Substitution trials in an antibody Fv against a DUF1902 domain-containing protein

The starting design was an antibody Fv modelled with its heavy-chain loops against the strands of a DUF1902 domain-containing protein and its light-chain loops against a helix.

Starting design: VH: QVQLQQSGPRLVRPSQTLSLTCAISGDSISESLFYWSWIRQSPSRGLEWLGRTFAKMSGWDDYAVSVKSRITVNPDTSRNQFTLQLNSVTPEDTALYYCARSRGHQPYYGNDFEYWGQGTLVTVSS VL: QSALTQPASVSGSPGQSITISCTGTSSDVESLRGVSWYQQHPDKAPKVLLYEDSKRASGVSSRFSGSKSGNTASLTISGLQAEDQADYHCSSAENLINIVFGGGTKLTVL

Target: MSVKNRLDRINPPYIVEVICDTENNETWWVGTCDKLRLATEGQTYEELQQRVWEIAPEMHELQGYGKESDNIRISFIQTESHHEHQRLEM

Modelled complex:
């Protein structure tokens, strides 16, 4: 059994769903994690990831899943529809 | 322009449930990335944050420890409003109650309450 | 009582500058996190002046400025005007969920 498979079994990653949203002609990258009750954003995908990592350890403890110092794992998943992809390429 | 309009009773008897409504215009509670909070103010306690909802995600509610066992904040997306229910009230729950919106897409903290309702003075008395 | 301590009152004359402090006082607020400042006139809802320690809210005069050093935040009002007479509240996060307010400071402009 690989190290990754053992980690997924005993320390499964949190899933952060990533979408690109437009509000008032401004583009925002939004990340949500239902299990952590986390929602945050950034002006770029990289900024969003940074903010997620700044928040998630504290939310992990606040939700009662462990300690802020735990080695939590995060998977970022982005889903786009065809029309969403076309809008982003403008 | 965002506006928050409160409604609800001004007198509640001890042990009953306090219920207040905040109607939203100029924004959509179901589509926005904002937190919707209830905050109260009294001479003895000052301003006190009670709880919030993030209505875009079902079941995302946070409550202050002091009231967590008695409070519910519910979004009503069909009417573009949210409610406060505070159970088992005592005279110590007498206060001026506000609803407020804070930014859900800004850094971390959600304590930048930019829009406030007009306030509802609730008296808990026999 | 309050996790954040503010002076109960401060006073100043028109044209002067004044500073209102806000200090964390509990183990749960050992470091101020995302300080906001509110102005409240009698019979009115609070109005946000500053957020994230020093950022001015939309439409707020540059006479209002904020700073933070260690566990103390400060609101400075320069060029004091009669309409600045109000209550002032600070707010900080205890963590990513819980929000706390200071006890408030009454500013008298004399």
């Amino acid at each position: 059994m690989s190290v990754k498979n053992r980690l997924d079994r005993i320390n499964p990653p949190y899933i952060v769903e990533v979408i690109c949203d437009t509000e008032n002609n401004e583009t925002w990258w939004v990340g949500t994690c239902d299990k952590l009750r986390l929602a945050t954003e950034g002006q770029t995908y990289e900024e969003l990831q940074q903010r997620v990592w700044e928040i998630a350890p504290e939310m992990h403890e606040l939700q009662g899943y462990g300690k802020e110092s735990d080695n939590i794992r995060i998977s970022f998943i982005q889903t786009e529809s065809h029309h969403e992809h076309q809008r982003l390429e403008m | 322009q965002v506006q928050l309009q409160q409604s609800g009773p001004r007198l509640v008897r001890p042990s009953q449930t306090l219920s207040l409504t905040c109607a939203i215009s100029g924004d959509s509670i179901s589509e926005s990335l904002f937190y919707w909070s209830w905050i109260r103010q009294s001479p003895s306690r000052g301003l006190e944050w009670l709880g919030r909802t993030f209505a875009k995600m079902s079941g995302w509610d946070d409550y202050a420890v002091s009231v967590k066992s008695r409070i519910t904040v519910n979004p009503d997306t069909s009417r573009n409003q949210f409610t406060l229910q505070l159970n088992s009230v005592t005279p110590e729950d007498t206060a001026l109650y506000y609803c407020a919106r804070s930014r859900g897409h800004q850094p971390y903290y959600g304590n930048d309450f930019e829009y406030w309702g007009q306030g509802t003075l609730v008296t808990v008395s026999s | 009582q309050s996790a954040l301590t503010q002076p109960a009152s401060v006073s100043g004359s028109p044209g002067q500058s004044i500073t209102i402090s806000c200090t964390g006082t509990s183990s749960d607020v050992e470091s101020l996190r995302g300080v906001s400042w509110y102005q409240q006139h009698p019979d009115k809802a609070p109005k946000v002046l500053l957020y994230e320690d020093s950022k001015r809210a939309s439409g707020v005069s540059s006479r209002f400025s904020g700073s933070k050093s260690g566990n103390t935040a400060s609101l400075t009002i320069s060029g004091l005007q009669a309409e600045d007479q109000a209550d002032y509240h600070c707010s900080s996060a205890e963590n990513l969920i819980n929000i706390v307010f200071g006890g408030g400071t009454k500013l008298t402009v004399l």

All structures and binding effects described here were computed, not measured. Numbering is sequential along each chain, and binder residues are marked heavy or light.

Heavy Trp60 lay across target Cys33, Asp34 and Arg37 to Ala39, flanked by backbone hydrogen bonds from heavy Gly59 and Asp61 to target Arg37. Heavy Leu33, Phe54 and His105 also touched the strands, while light Leu96 and Ile97 covered the helix around target Met59.

Trial 1. Heavy D61N with light N95R left predicted affinity about the same. Light Arg95 exchanged packing on target Leu62 for a salt bridge with Glu68. Losses may have offset this: heavy Asn61 lacked the backbone bond to target Arg37, and light Leu96 left target Ile55 and Met59.

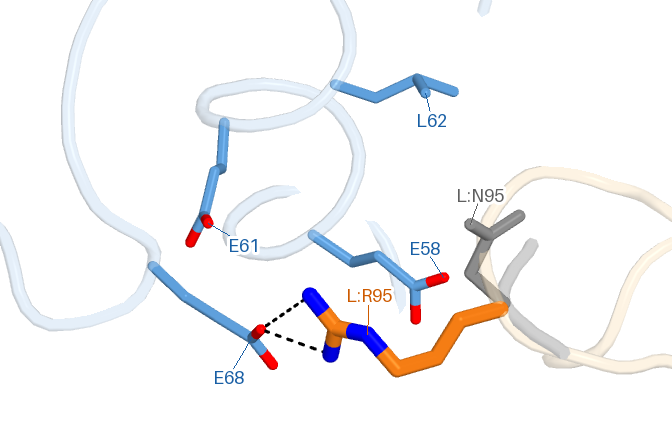
Light N95R near target Leu62 and Glu68, with the old side chain gray, the new one orange and target residues blue. Dashes in these pictures mark polar contacts in a single prediction; a bond that most other predictions lack is treated as absent in the text.

Trial 2. Heavy Y108R with light I97F scored about level with the start, which was retained. Heavy Arg108 paired with target Glu58, and light Phe97 reached target Arg37 in place of Leu62. The pose shifted, however, and heavy Gly59 and Asp61 lost their backbone bonds.

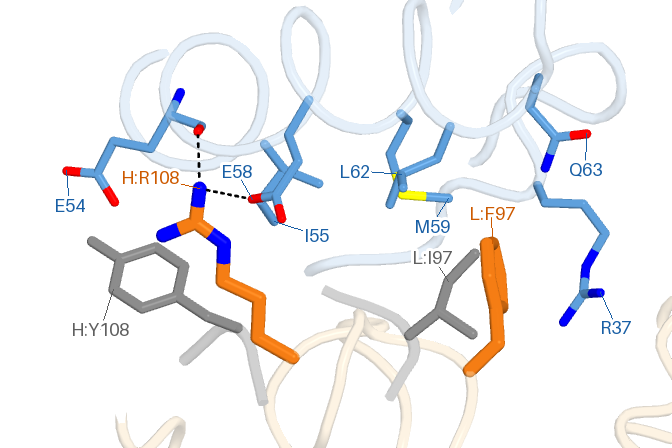
Light I97F and heavy Y108R beside target Arg37, Glu58 and Met59.

Trial 3. Heavy L33I/G110S made no appreciable difference to predicted binding and was set aside. Isoleucine met target Val30 as the similarly sized leucine had, and neither residue at heavy position 110 made lasting contact.

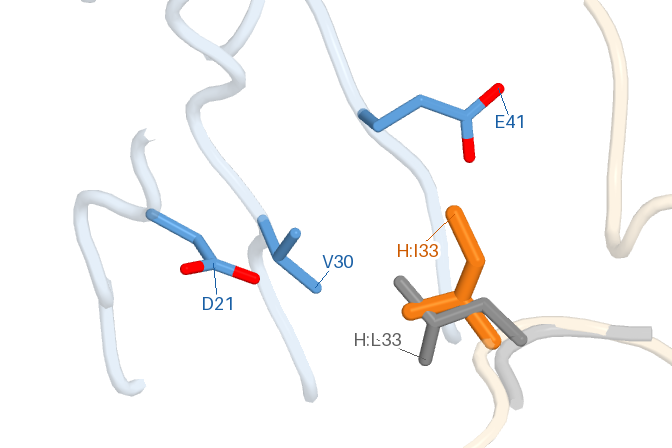
Heavy L33I near target Asp21 and Val30.

Trial 4. Heavy M57F/G104P was predicted to improve binding and became the best design so far. Both original residues had only grazed the target. Heavy Phe57 now rested on target Thr32 and Asp34, and heavy Pro104 on target Ala39. Proline may also have stiffened its loop, but the two contributions could not be separated.

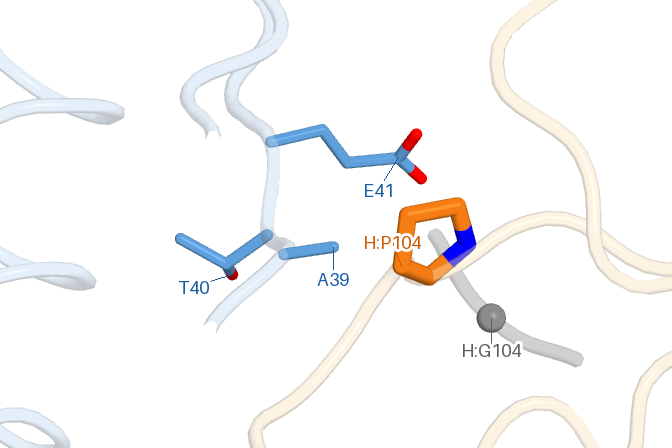
Heavy G104P beside target Ala39, Thr40 and Glu41.

Trial 5. With heavy F57V/E114D, predicted affinity decreased. The smaller valine no longer reached target Thr32, and in a shifted pose heavy Trp60 lost target Asp34. Heavy Asp114 avoided the like-charge approach to target Glu23, but the salt bridge from heavy Arg101 to that residue also disappeared.

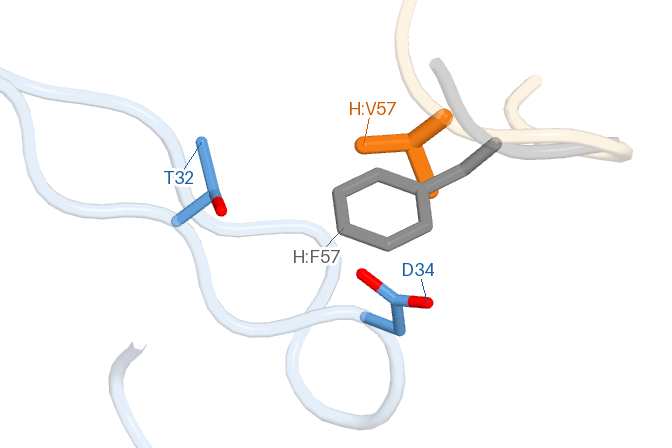
Heavy F57V next to target Thr32 and Asp34.

Trial 6. Heavy F57K/P104L/H105R roughly matched the best design so far and was not kept. Heavy Lys57 formed salt bridges with target Glu17 and Asp34, and heavy Leu104 lay along target Ala39 to Glu41, adding a backbone bond. Heavy Arg105 reached target Arg51 but gave up Trp28, and heavy Trp60 lost its hydrogen bond, perhaps cancelling the gains.

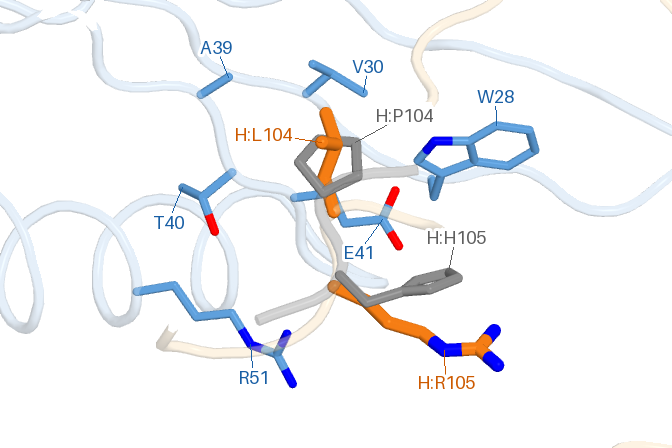
Heavy P104L/H105R among target Trp28, Ala39, Glu41 and Arg51.

Trial 7. Heavy F54T/G59D was inferior by the score. Threonine lost the ring's packing on target Thr32 and Ala39. Heavy Asp59 lacked the backbone bond to target Arg37 and placed a negative charge near Asp34, where repulsion was likely.

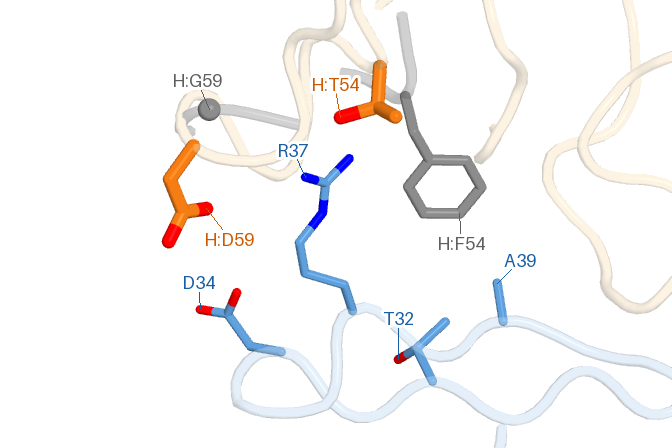
Heavy F54T/G59D near target Thr32, Asp34, Arg37 and Ala39.

Trial 8. Heavy W60F/R103F was predicted to impair binding severely. Lacking the indole NH, heavy Phe60 made no hydrogen bond to target Asp34. Heavy Phe103 kept neither arginine's salt bridge with target Glu23 nor its packing on Trp28 and Glu41, and the binder moved.

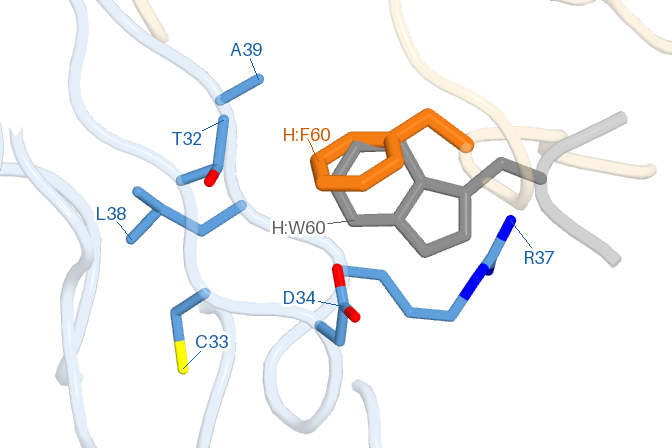
Heavy W60F against target Asp34, Arg37, Leu38 and Ala39.

Trial 9. Heavy G59E/Y108V decreased predicted affinity. Heavy Glu59 preserved the backbone bond to target Arg37, and heavy position 108 had no stable contact before or after. The contacts did not explain the result.

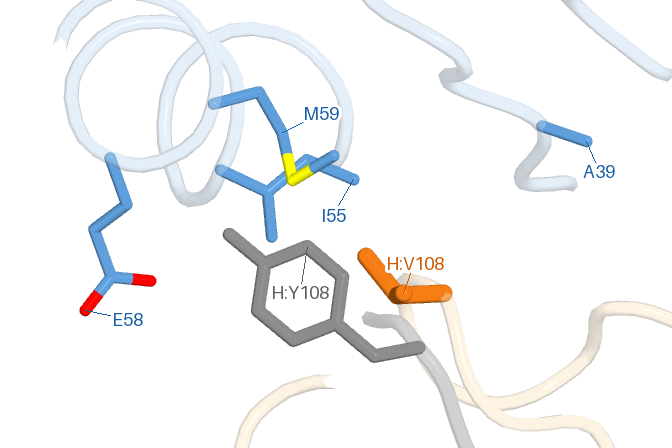
Heavy Y108V with target Ile55, Glu58 and Met59.

Trial 10. Heavy P104A/Y108M with light L96I proved inferior by the score. Light Ile96 spread further over the helix, adding target Ile55 and Met59, whereas heavy Met108 only brushed target Glu54. Heavy Ala104 kept little of proline's contact with target Ala39, and heavy Arg101 and Arg103 lost interactions. These losses on the strands apparently outweighed the helix gains.

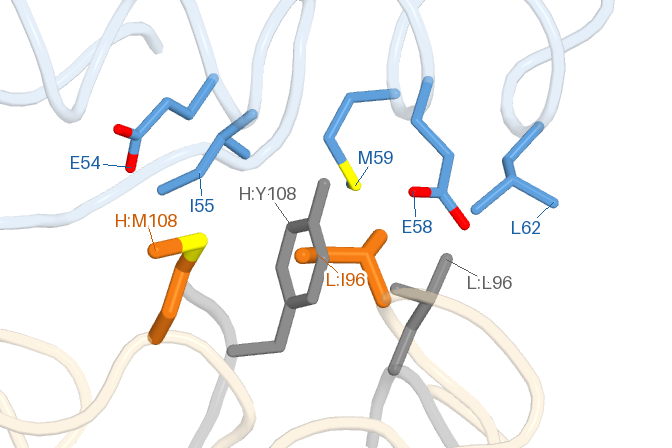
Light L96I and heavy Y108M near target Glu54, Ile55, Glu58 and Met59.

Trial 11. After heavy K56Q/P107D with light L96F, predicted affinity decreased sharply. Neutral glutamine lost lysine's salt bridge with target Glu17 and its hydrogen bond to Thr32. Aspartate, poorly suited to a nonpolar patch, gave up proline's packing on target Ile55. Light Phe96 retained target Glu58 but not Leu62.

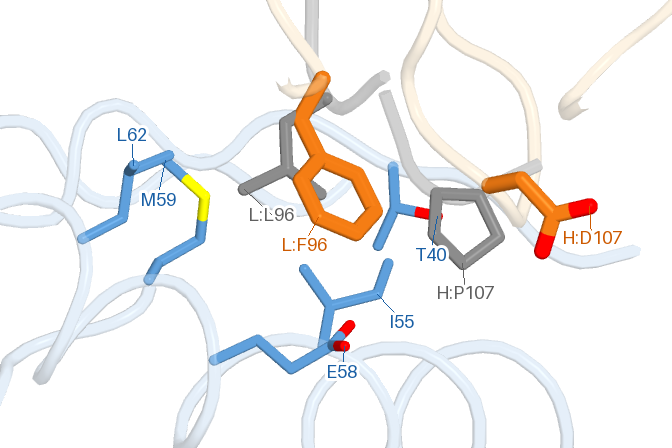
Light L96F and heavy P107D with target Ile55, Glu58 and Leu62.

Trial 12. Heavy G59Q/R103D/Q106E was far inferior by the score. Heavy Gln59 bonded to target Asp34 instead of Arg37, and the pose changed. Neither new acidic residue engaged the target, and both heavy-chain salt bridges to target Glu23 vanished. Adding negative charge to a loop facing acidic strands was probably unfavorable.

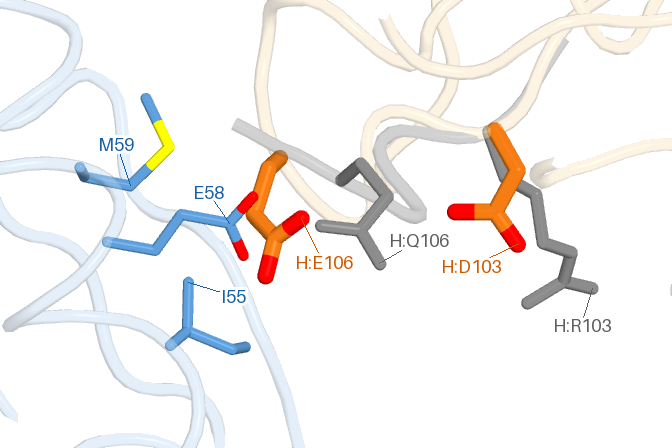
Heavy R103D/Q106E with target Ile55, Glu58 and Met59, the old binder superposed on the new pose.

Trial 13. Heavy F57K/H105G with light R33N increased predicted affinity, and all three substitutions were carried forward. Heavy Lys57 replaced aromatic packing with a salt bridge to target Asp34. Heavy Gly105 traded histidine's contacts with target Trp28 and Glu41 for a main-chain hydrogen bond with Ala39, possibly because glycine allowed a closer approach. Heavy Leu33 and Phe34 took up target Trp28. Light Asn33 made no contact, where arginine had made little.

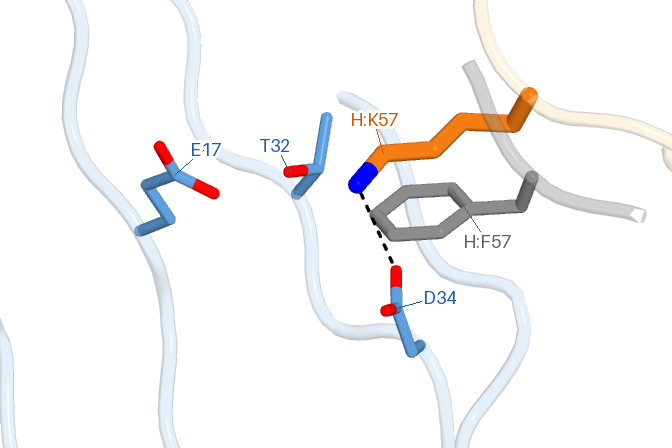
Heavy F57K near target Glu17, Thr32 and Asp34.

Trial 14. Heavy L33V/W60D was predicted to impair binding. Valine kept leucine's hydrophobic partners, losing only target Asp21. Heavy Asp60 gained a salt bridge with target Arg37, which seemed a poor exchange for tryptophan's broad packing.

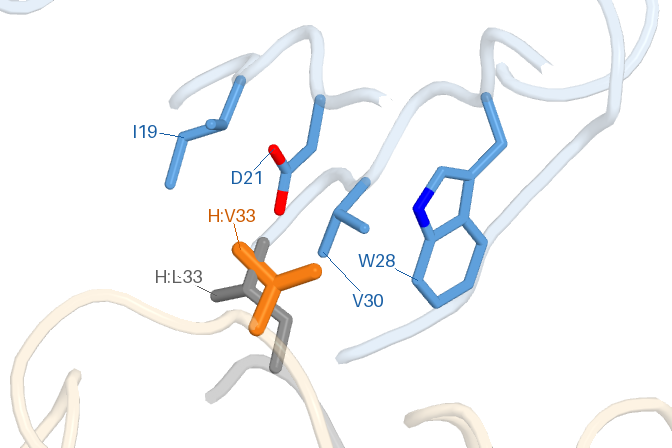
Heavy L33V among target Ile19, Asp21, Trp28 and Val30.

Trial 15. Heavy F54Y/R101G with light E52D greatly decreased predicted affinity, and the complex could not be modelled reliably. Previously, heavy Phe54 had touched target Thr32, heavy Arg101 had paired with target Glu23, and light Glu52 with target Arg51. Disturbing any of these could have contributed.

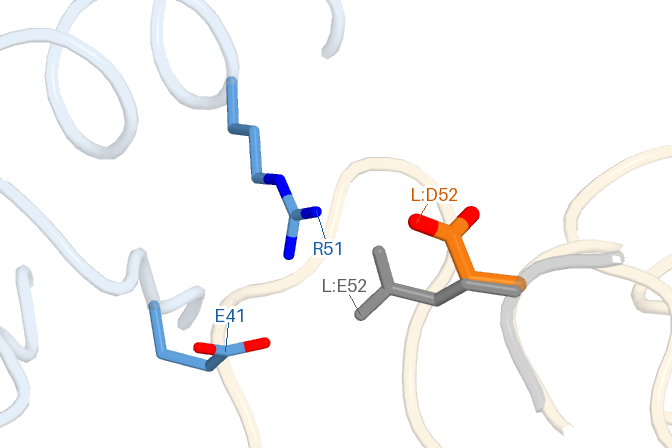
Light E52D near target Glu41 and Arg51, the variant superposed on the earlier design's pose.

Trial 16. Heavy L33Y with light L96N was superior by the score and became the best design so far. Like leucine, tyrosine covered target Ile19, Trp28 and Val30, and its broader ring may have fitted this hydrophobic patch better. Light Asn96 withdrew from target Glu58, Met59 and Leu62, suggesting that its packing there was dispensable, while heavy Pro107 gained target Glu58.

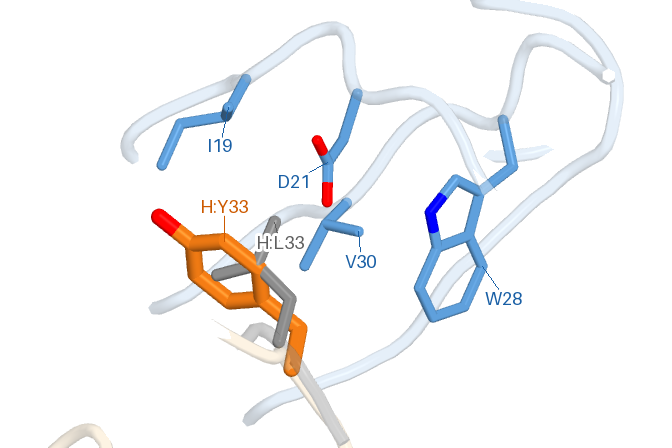
Heavy L33Y against target Ile19, Trp28 and Val30.

Trial 17. Heavy F54I/R103L was predicted to impair binding greatly. It removed a ring that had rested on target Ala39 and an arginine that had lain against Trp28 and paired with Glu41. No dependable pose emerged, so the new contacts were unknown.

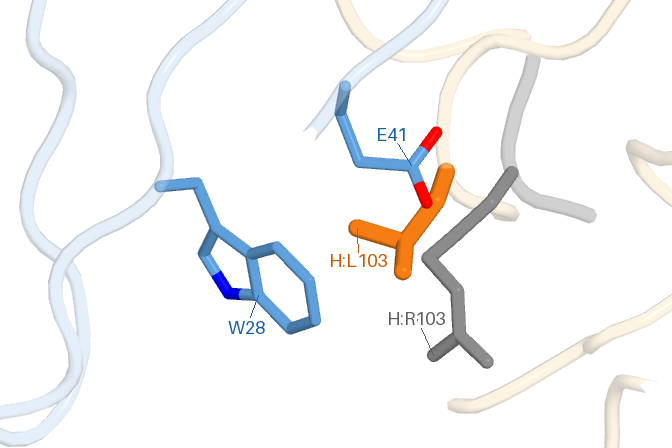
Heavy R103L with target Trp28 and Glu41.

Trial 18. Heavy Y33L/P104S was markedly inferior by the score. Serine hydrogen-bonded to target Glu41 but lost proline's packing along the strand. Heavy positions 33, 34 and 104 all stopped packing on target Trp28, a plausible cause of the decline.

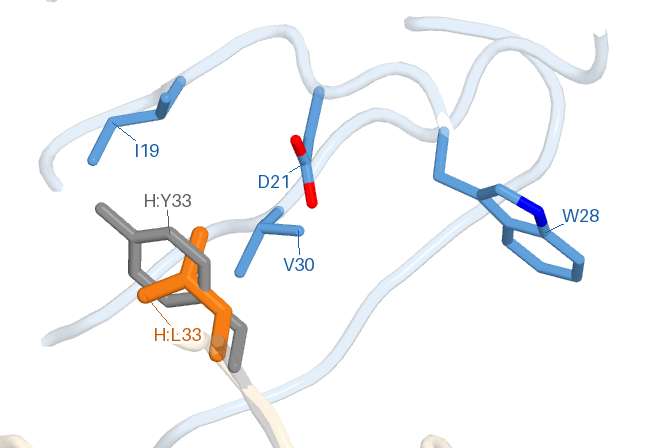
Heavy Y33L beside target Ile19, Trp28 and Val30.

The best design overall came from trial 16 and carried heavy L33Y/M57K/G104P/H105G and light R33N/L96N. It was far superior to the start by the score, and its interface was predicted with moderate confidence.

Final design: VH: QVQLQQSGPRLVRPSQTLSLTCAISGDSISESYFYWSWIRQSPSRGLEWLGRTFAKKSGWDDYAVSVKSRITVNPDTSRNQFTLQLNSVTPEDTALYYCARSRPGQPYYGNDFEYWGQGTLVTVSS VL: QSALTQPASVSGSPGQSITISCTGTSSDVESLNGVSWYQQHPDKAPKVLLYEDSKRASGVSSRFSGSKSGNTASLTISGLQAEDQADYHCSSAENNINIVFGGGTKLTVL

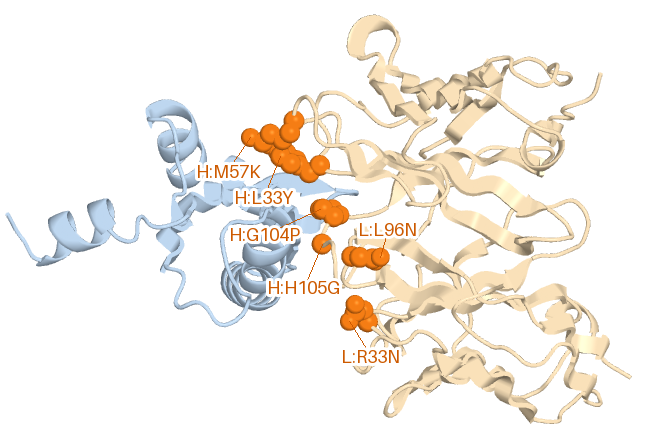
The final complex, with the target pale blue, the binder pale orange and side chains differing from the start as orange spheres.

Because substitutions were always combined, preferences at single positions remained inferences. The predictions favored an interface carried by the heavy chain, with rings against the strands: heavy Tyr33 and Phe34 around target Trp28, heavy Phe54 on target Ala39, and heavy Trp60 over target Asp34 and Arg37 to Ala39. They also favored positive side chains opposite the target's acids, with heavy Lys57, Arg101 and Arg103 meeting target Asp34, Glu23 and Glu41, respectively.

Heavy position 104 suited a nonpolar side chain, with proline retained and leucine apparently tolerated, while heavy Gly59 and Gly105 supplied backbone hydrogen bonds. Heavy Pro107, Tyr108 and Tyr109 and light Ile97 covered the helix. The predictions disfavored replacing heavy Phe54, Trp60 or Arg103, placing alanine or serine at heavy position 104, introducing acidic residues into the contacting heavy loops, and gaining helix contacts at the expense of the strands.